# Side-chain replacements in a minibinder for an ADF-H domain

The target was an ADF-H domain-containing protein from Euteleostomi: MASAVTVSDGVIKVFNDMKVRKSSTPEIVKKRKKTVLFCLSEDKKNIILEEGKEILVGDVGQTVDDPQATFVKLLPDKDCRYALCDATSKTKESKKEDLVFIFWAPESAPLKSKMIYASSKDTIKKNQARITSKLL

The starting design was an 82-residue minibinder: SELEELAREVRERAERRARERGRRLESLEFYAYVEPSDREPGELRPSVRIEVRVSGPVLEFEAENFDLDYVDLILRILFRRQ

Predicted complex (target, then binder):
């Protein structure tokens, strides 16, 4: 049976904005999200954007020197989270874009929280047909 | 292949970090797949999902590319300091 958890409009918009990279001025690019966290609402019926837990593209090299270290510190020790990270890298020759989805379930998270987050992750990623091969 | 190399690297480093912390790597699973593109309708894109369980936390990490640079990030999350 499908989960009853609903993805909020705010999460859908952020997901779409991060996936679809519109041609933009440098001023707009600096305001793009590099890292966001999603969490369950208090009543556990919605997946919502966690306010105050973001890194912007423009923050890197200004207030955020190591975006990976900053991101790791944003993850809680006692509850689950989802995260979406723009892992765009730049070499001397080219720019490589990548979008990373993370599900984090720490040991100290409540069992009920772990179960709800685990069963809800596909709702965020949308159910789509896949061809899969397992390694190892 | 690149995915097999990524899998070996994640396993080797996760096992080493777990031993250093008195923990054990319970499972490491890699899935490579193709799925419809969210960015370009009508196209397929490659993707990889890595599921790592250490005695304690669970991490699921999904990326559009196979990249060894992700090994460090995965390990920093799994074995983060308090």

The site centred on the target strand from Asp98 to Ala105, which paired with the binder's strand 3. Binder strand 1 ran along the target's C-terminal segment, and helix 2 lay against the target helix bearing Gln68 and Phe71. All structures and binding outcomes here were predicted, and none was measured. Each step modified the working design, the best obtained up to then. Residues belong to the binder unless attributed to the target.

## Step 1

The replacements p.Phe30Tyr/p.Glu64Gln/p.Asp67Ser/p.Leu78Ile were predicted to be helpful and entered the working design. In strand 3, Gln64 kept a backbone hydrogen bond to target Asp98 while removing a nearby negative charge, plausibly relieving repulsion. Loop residue Ser67 gained a hydrogen bond to the backbone of target Lys90, and Ile78 grazed target Trp104, although position 30 lost its hold on target Leu135. No single replacement could be credited.

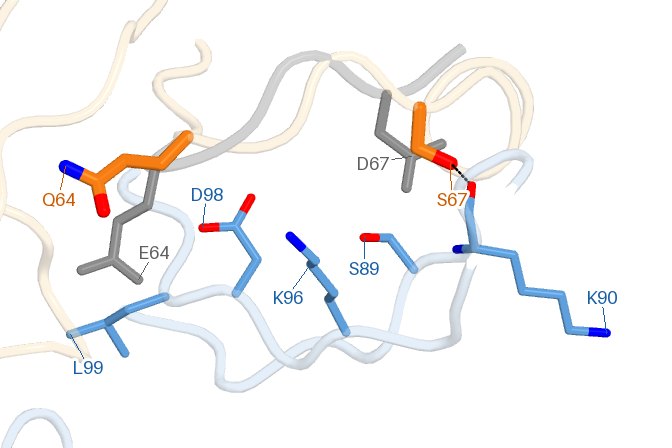
Replacements p.Glu64Gln/p.Asp67Ser near target Lys90 and Asp98, with old side chains gray, new ones orange and target residues blue. In every panel, a dashed line is a polar contact in that particular model; the text goes by what most predictions agree on, which may be fewer bonds.

## Step 2

With p.Leu59Phe/p.Glu62Ala/p.Asp69Asn/p.Ile77Val, predicted affinity fell sharply, and the variant was discarded. No reliable complex emerged. Alanine could not preserve Glu62's salt bridge to target Lys125, and valine shortened a helix 2 side chain that had rested on target Phe71, Leu75 and Trp104, but the cause remained unresolved.

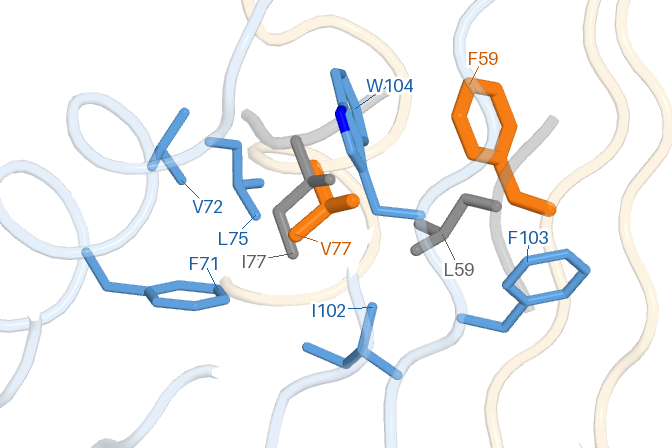
Replacements p.Ile77Val/p.Leu59Phe beside target Phe71, Ile102 and Trp104.

## Step 3

The variant p.Ile50Val/p.Val58Thr/p.Asp69Glu was predicted to bind worse and was set aside. Thr58 preserved the backbone pairing with target Ala105, and position 50 stayed off the interface. The longer Glu69 lost the hydrogen bond from helix 2 to the backbone of target Lys90, a possible source of the decline.

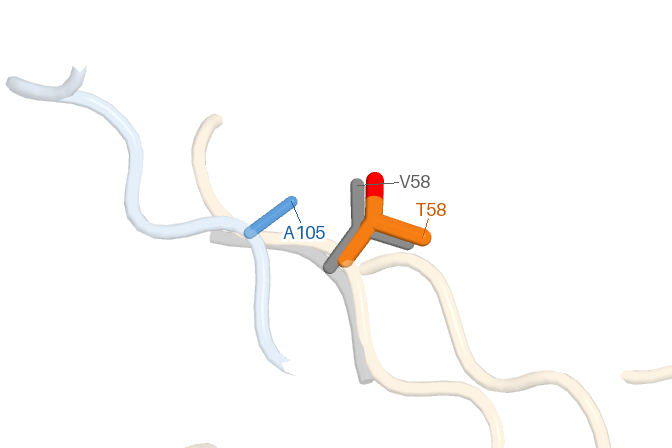
Replacement p.Val58Thr beside target Ala105.

## Step 4

Computed binding went down steeply with p.Val34Ile/p.Ser67Asp/p.Arg80Pro, which was rejected. The model could not place the binder with confidence. Arg80, in the terminal loop, had formed a salt bridge with target Asp77 and hydrogen bonds to the backbone of target Val72 and Leu75. Proline can supply neither, making it a likely contributor.

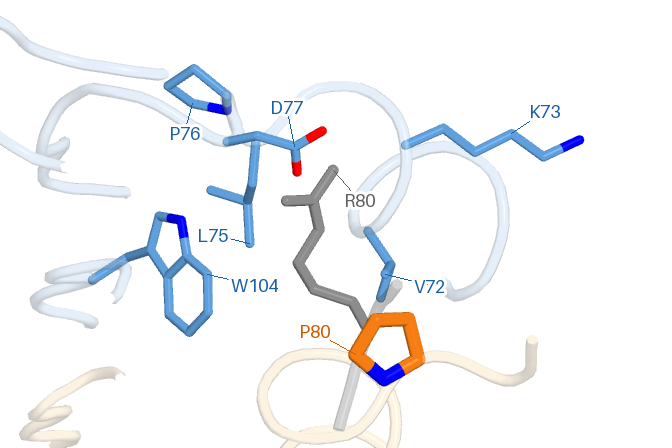
Replacement p.Arg80Pro, overlaid on the earlier pose, near target Val72, Leu75 and Asp77.

## Step 5

The combination p.Ala32Arg/p.Pro36Gly/p.Glu60Lys/p.Ile77Pro was predicted to be very harmful and was dropped. Its binding mode was uncertain. Glu60 in strand 3 had lain against target Phe103 and Lys121, so lysine there could have brought like charges together. Proline might also have distorted helix 2.

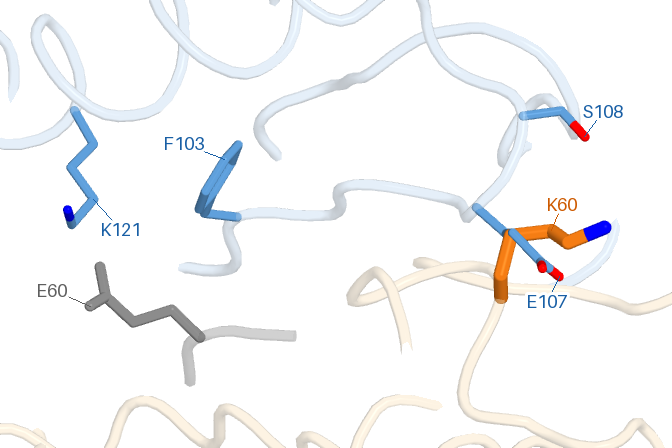
Replacement p.Glu60Lys, overlaid on the earlier pose, near target Phe103 and Lys121.

## Step 6

After p.Asp38Glu/p.Arg49Ile/p.Asn65Asp, the binder was predicted to bind far worse, and the working design stood. No dependable arrangement was found. Isoleucine removed the charge that had linked strand 2 to target Asp122. Asn65 had touched target Asp98, where an aspartate would probably be repelled.

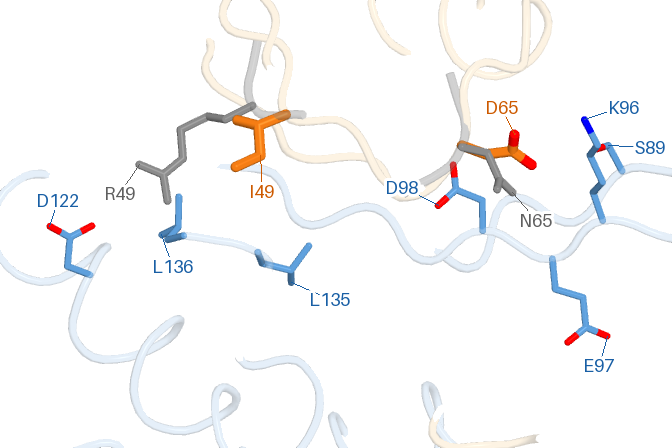
Replacements p.Asn65Asp/p.Arg49Ile with target Ser89, Asp98 and Asp122.

## Step 7

The pair p.Tyr33Met/p.Phe61Tyr caused a large fall in predicted affinity and was not kept. The docking became unreliable. Tyr33 in strand 1 had touched target Ser133, while Phe61 in strand 3 had sat on target Val100 and Ile102. An added hydroxyl may have been poorly accommodated on that nonpolar surface.

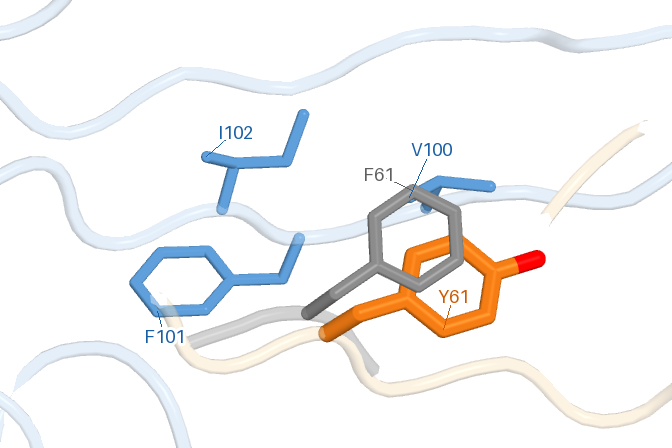
Replacement p.Phe61Tyr beside target Val100 and Ile102.

## Step 8

For p.Glu62Lys/p.Leu73Phe/p.Ile77Phe, computed binding dropped markedly, and the variant was abandoned. It yielded no trustworthy complex. Lys62 reversed the charge that had paired with target Lys125, which suggested repulsion. The effects of the larger helix 2 side chains, previously against target Gln68 and Phe71 respectively, could not be separated from this.

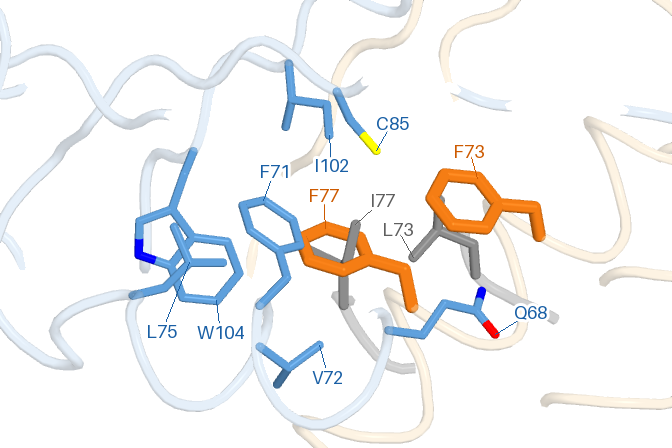
Replacements p.Ile77Phe/p.Leu73Phe near target Gln68, Phe71 and Trp104.

## Step 9

The replacements p.Leu59Val/p.Gln82Leu were predicted to be highly harmful and were discarded. The binder's placement was left in doubt. Leu59 had only brushed target Ile102 and Phe103, and terminal Gln82 had no stable partner, so the contacts did not explain the result.

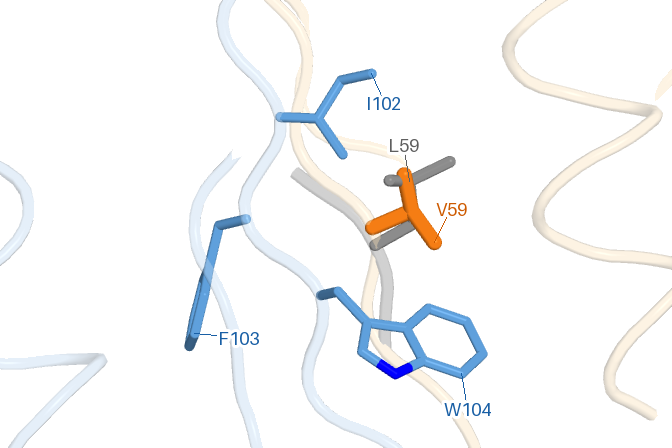
Replacement p.Leu59Val beside target Ile102 and Phe103.

## Step 10

With p.Pro57Arg/p.Val58Thr/p.Leu73Phe, predicted affinity rose greatly, and this became the working design. At the start of strand 3, Arg57 maintained proline's contact with target Trp104 and added a salt bridge to target Glu107, which Arg23 relinquished. Phe73 extended from target Gln68 to Phe71, while Thr58 preserved the backbone pairing. Charge complementarity and fuller nonpolar packing were both plausible causes. Thr58 and Phe73 had each appeared in a rejected variant, showing how a group's outcome can mislead about its members.

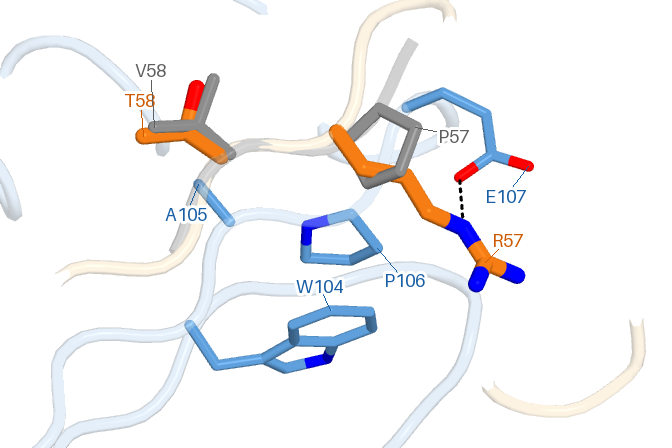
Replacements p.Pro57Arg/p.Val58Thr along target Trp104 to Glu107.

## Step 11

The variant p.Arg57Leu/p.Thr58Asn/p.Glu62Phe/p.Arg80Met was predicted to bind much worse and was rejected. No convincing complex was obtained. Nonpolar side chains at 57, 62 and 80 could not form the former salt bridges to target Glu107, Lys125 and Asp77, and these losses may have compounded one another.

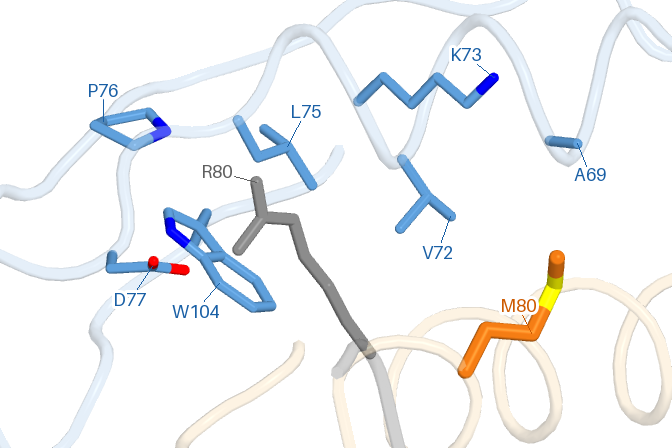
Replacement p.Arg80Met near target Val72, Leu75 and Asp77.

## Step 12

Computed binding went up with p.Ala14Val/p.Tyr70His, and both were carried forward. Position 14 in helix 1 remained away from the target. Tyr70 in helix 2 had packed against target Ala87, Asp98 and Val100 and hydrogen-bonded to that aspartate, whereas histidine only skimmed target Ser89 and Val100. Asn65 now hydrogen-bonded to target Asp98, and Asp69 settled against target Ser89. The smaller ring may have let its neighbours adjust, though an internal effect of Val14 was also possible.

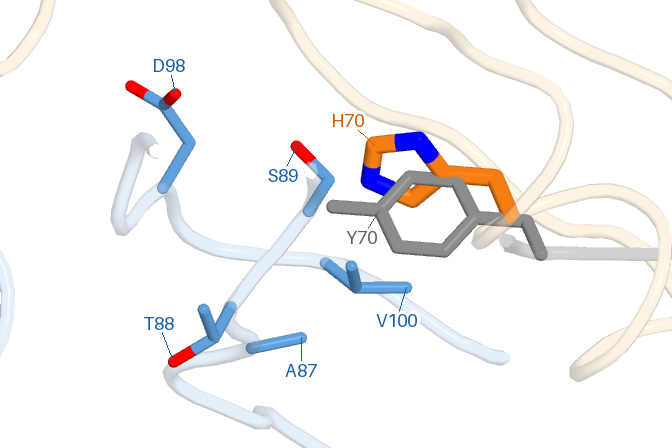
Replacement p.Tyr70His near target Ser89, Asp98 and Val100.

## Step 13

The set p.Ala7Thr/p.Arg57Lys/p.Phe61Trp was predicted to be harmful and was not adopted. Lys57 touched target Pro106 but lost both target Trp104 and Glu107, suggesting that positive charge alone could not substitute for arginine. Thr7 lost helix 1's packing on target Leu135 and Leu136. Trp61 kept its nonpolar partners, although Phe73 lost contact with target Cys85 and Ile102.

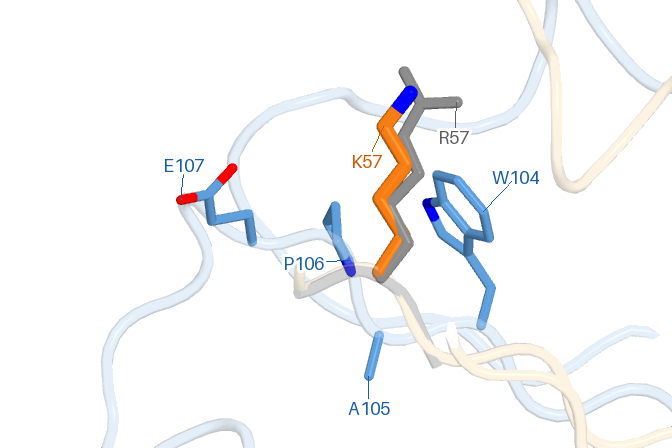
Replacement p.Arg57Lys near target Trp104, Pro106 and Glu107.

## Step 14

Predicted affinity fell with p.Val34Arg/p.His70Thr/p.Phe73Leu/p.Ile77Val, leaving the working design in place. Leu73 still packed widely but no longer reached target Ile102, and Val77 exchanged target Phe71 for Ile102. Arg34 and Thr70 contributed little contact, and Arg39 lost its salt bridge to target Asp86. The smaller helix side chains may have fitted less closely, but the changes were too dispersed to be sure.

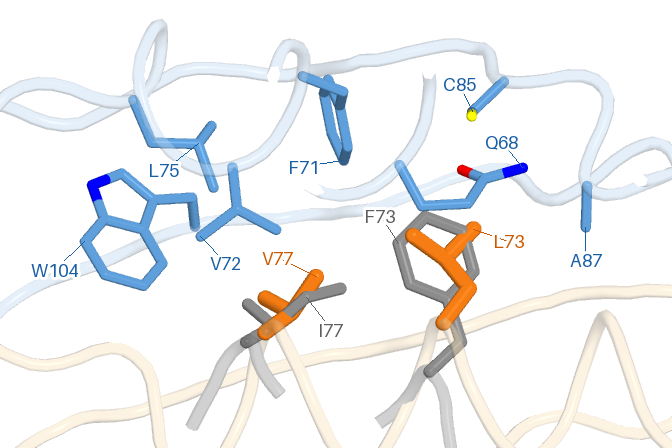
Replacements p.Phe73Leu/p.Ile77Val near target Phe71, Cys85 and Trp104.

## Step 15

The binder carrying p.Arg11Gly/p.Arg39Glu/p.Glu62Ala was predicted to bind worse and was dropped. Loop residue Arg39 had paired with target Asp86 and hydrogen-bonded to the backbone of target Met18, Lys19 and Glu97. Glutamate, unable to donate such bonds, merely touched target Lys96. Ala62 kept its strand pairing, while the salt bridge to target Lys125 passed to Glu60. Gly11 lost only a marginal contact, so Arg39 seemed the likeliest costly loss.

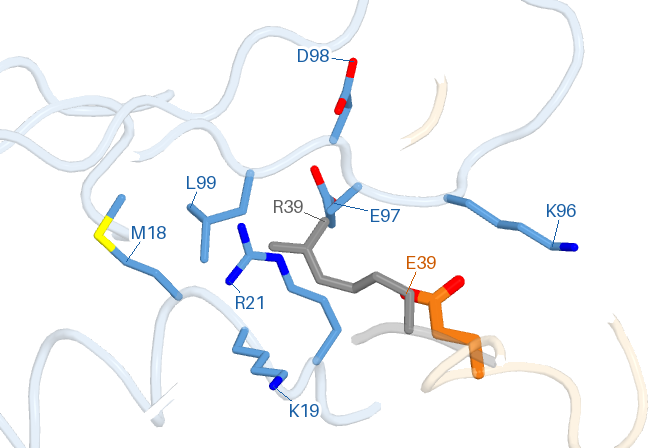
Replacement p.Arg39Glu near target Met18, Lys19, Lys96 and Glu97.

## Step 16

With p.Arg11Asp/p.Glu29Leu/p.Arg76Val, computed binding went down severely, and the variant was discarded. It could not be docked reliably. The replacements removed the charges that had joined Glu29 in strand 1 to target Lys134 and Arg76 in helix 2 to target Asp66. Aspartate and valine also suit helices poorly, so the binder's own structure may have suffered.

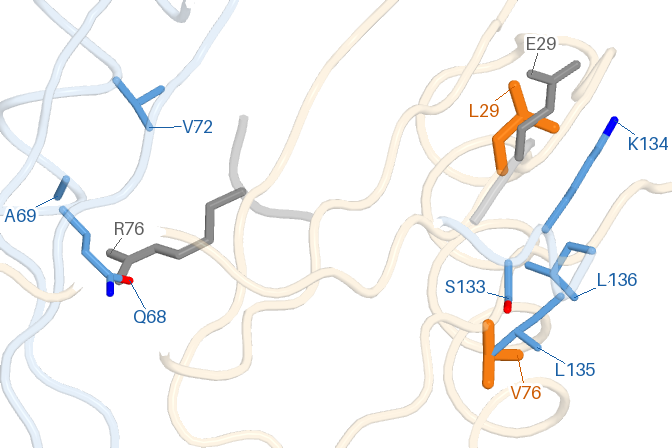
Replacements p.Arg76Val/p.Glu29Leu, overlaid on the earlier pose, near target Gln68, Ala69 and Lys134.

## Step 17

The replacements p.Glu29Phe/p.Thr58Val/p.Arg76Ala were predicted to be harmless but offered no clear gain and were not retained. The salt bridges to target Lys134 and Asp66 disappeared, while others formed from Glu60 to target Lys125 and from Arg81 to target Asp77. Losing the former pair was therefore probably insufficient to explain step 16. Val58 paired with target Ala105 just as threonine had.

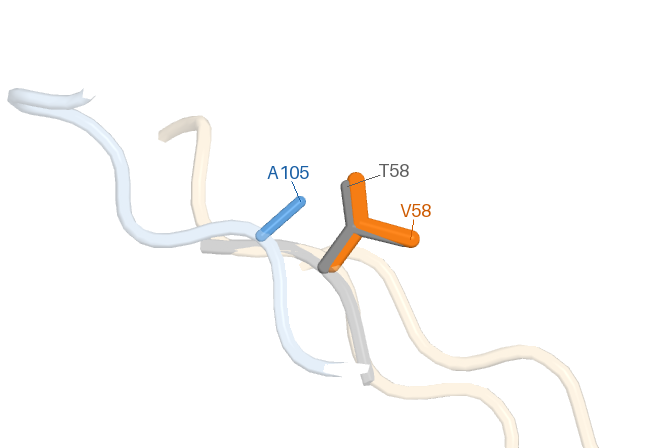
Replacement p.Thr58Val beside target Ala105.

## Step 18

Predicted affinity was about unchanged by p.Tyr33Ser/p.Ala63Val/p.Phe73Met, and the working design was kept. Ser33 lost contact with target Thr132, whereas Val63 in strand 3 gained packing on target Asp98 and Val100. Met73 covered target Gln68, Phe71 and Cys85 but missed Ile102. Gains and losses may have offset one another.

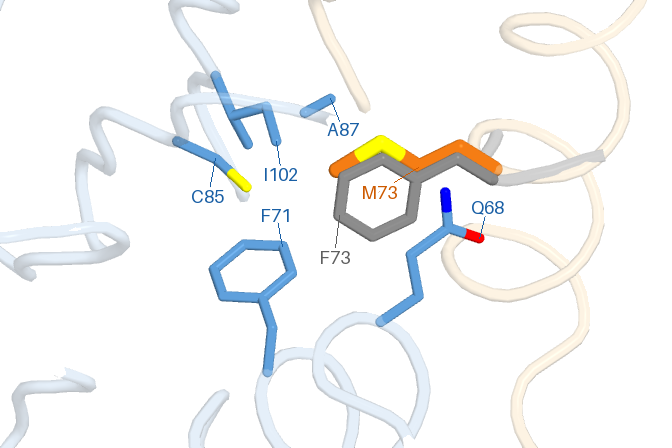
Replacement p.Phe73Met near target Gln68, Phe71, Cys85 and Ile102.

## The final design and the target's preferences

The best design combined the replacements of steps 1, 10 and 12, had a confidently modelled interface, and was predicted to bind far better than the start: SELEELAREVRERVERRARERGRRLESLEYYAYVEPSDREPGELRPSVRIEVRVSGRTLEFEAQNFSLDHVDFILRIIFRRQ

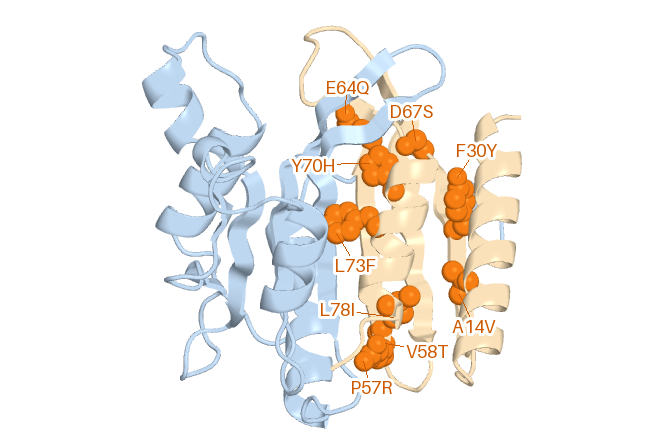
The final complex, with the target pale blue, the binder pale orange and side chains differing from the start as orange spheres.

Because replacements were tested in groups, individual preferences remained inferences. The predictions favored backbone pairing from positions 58, 60 and 62 to target Ala105, Phe103 and Phe101, supported by strand 1 along target Ser133 to Leu135. They favored nonpolar side chains over the target patch of Phe71, Cys85, Val100, Ile102 and Trp104: Phe61, Ile77, and phenylalanine or perhaps methionine at 73.

Around this core, the predictions favored arginines at 39, 57 and 80 facing target Asp86, Glu107 and Asp77, and glutamates at 60 and 62 facing target Lys121 and Lys125. Neutral polar residues suited 64 and 65, beside target Asp98, and histidine suited 70. Positions 29, 33, 58 and 76 tolerated some substitutions. The predictions argued against lysines facing the target's lysines, acids beside its Asp98, proline at 77 or 80, and the loss of Arg39, Arg57 or Arg80.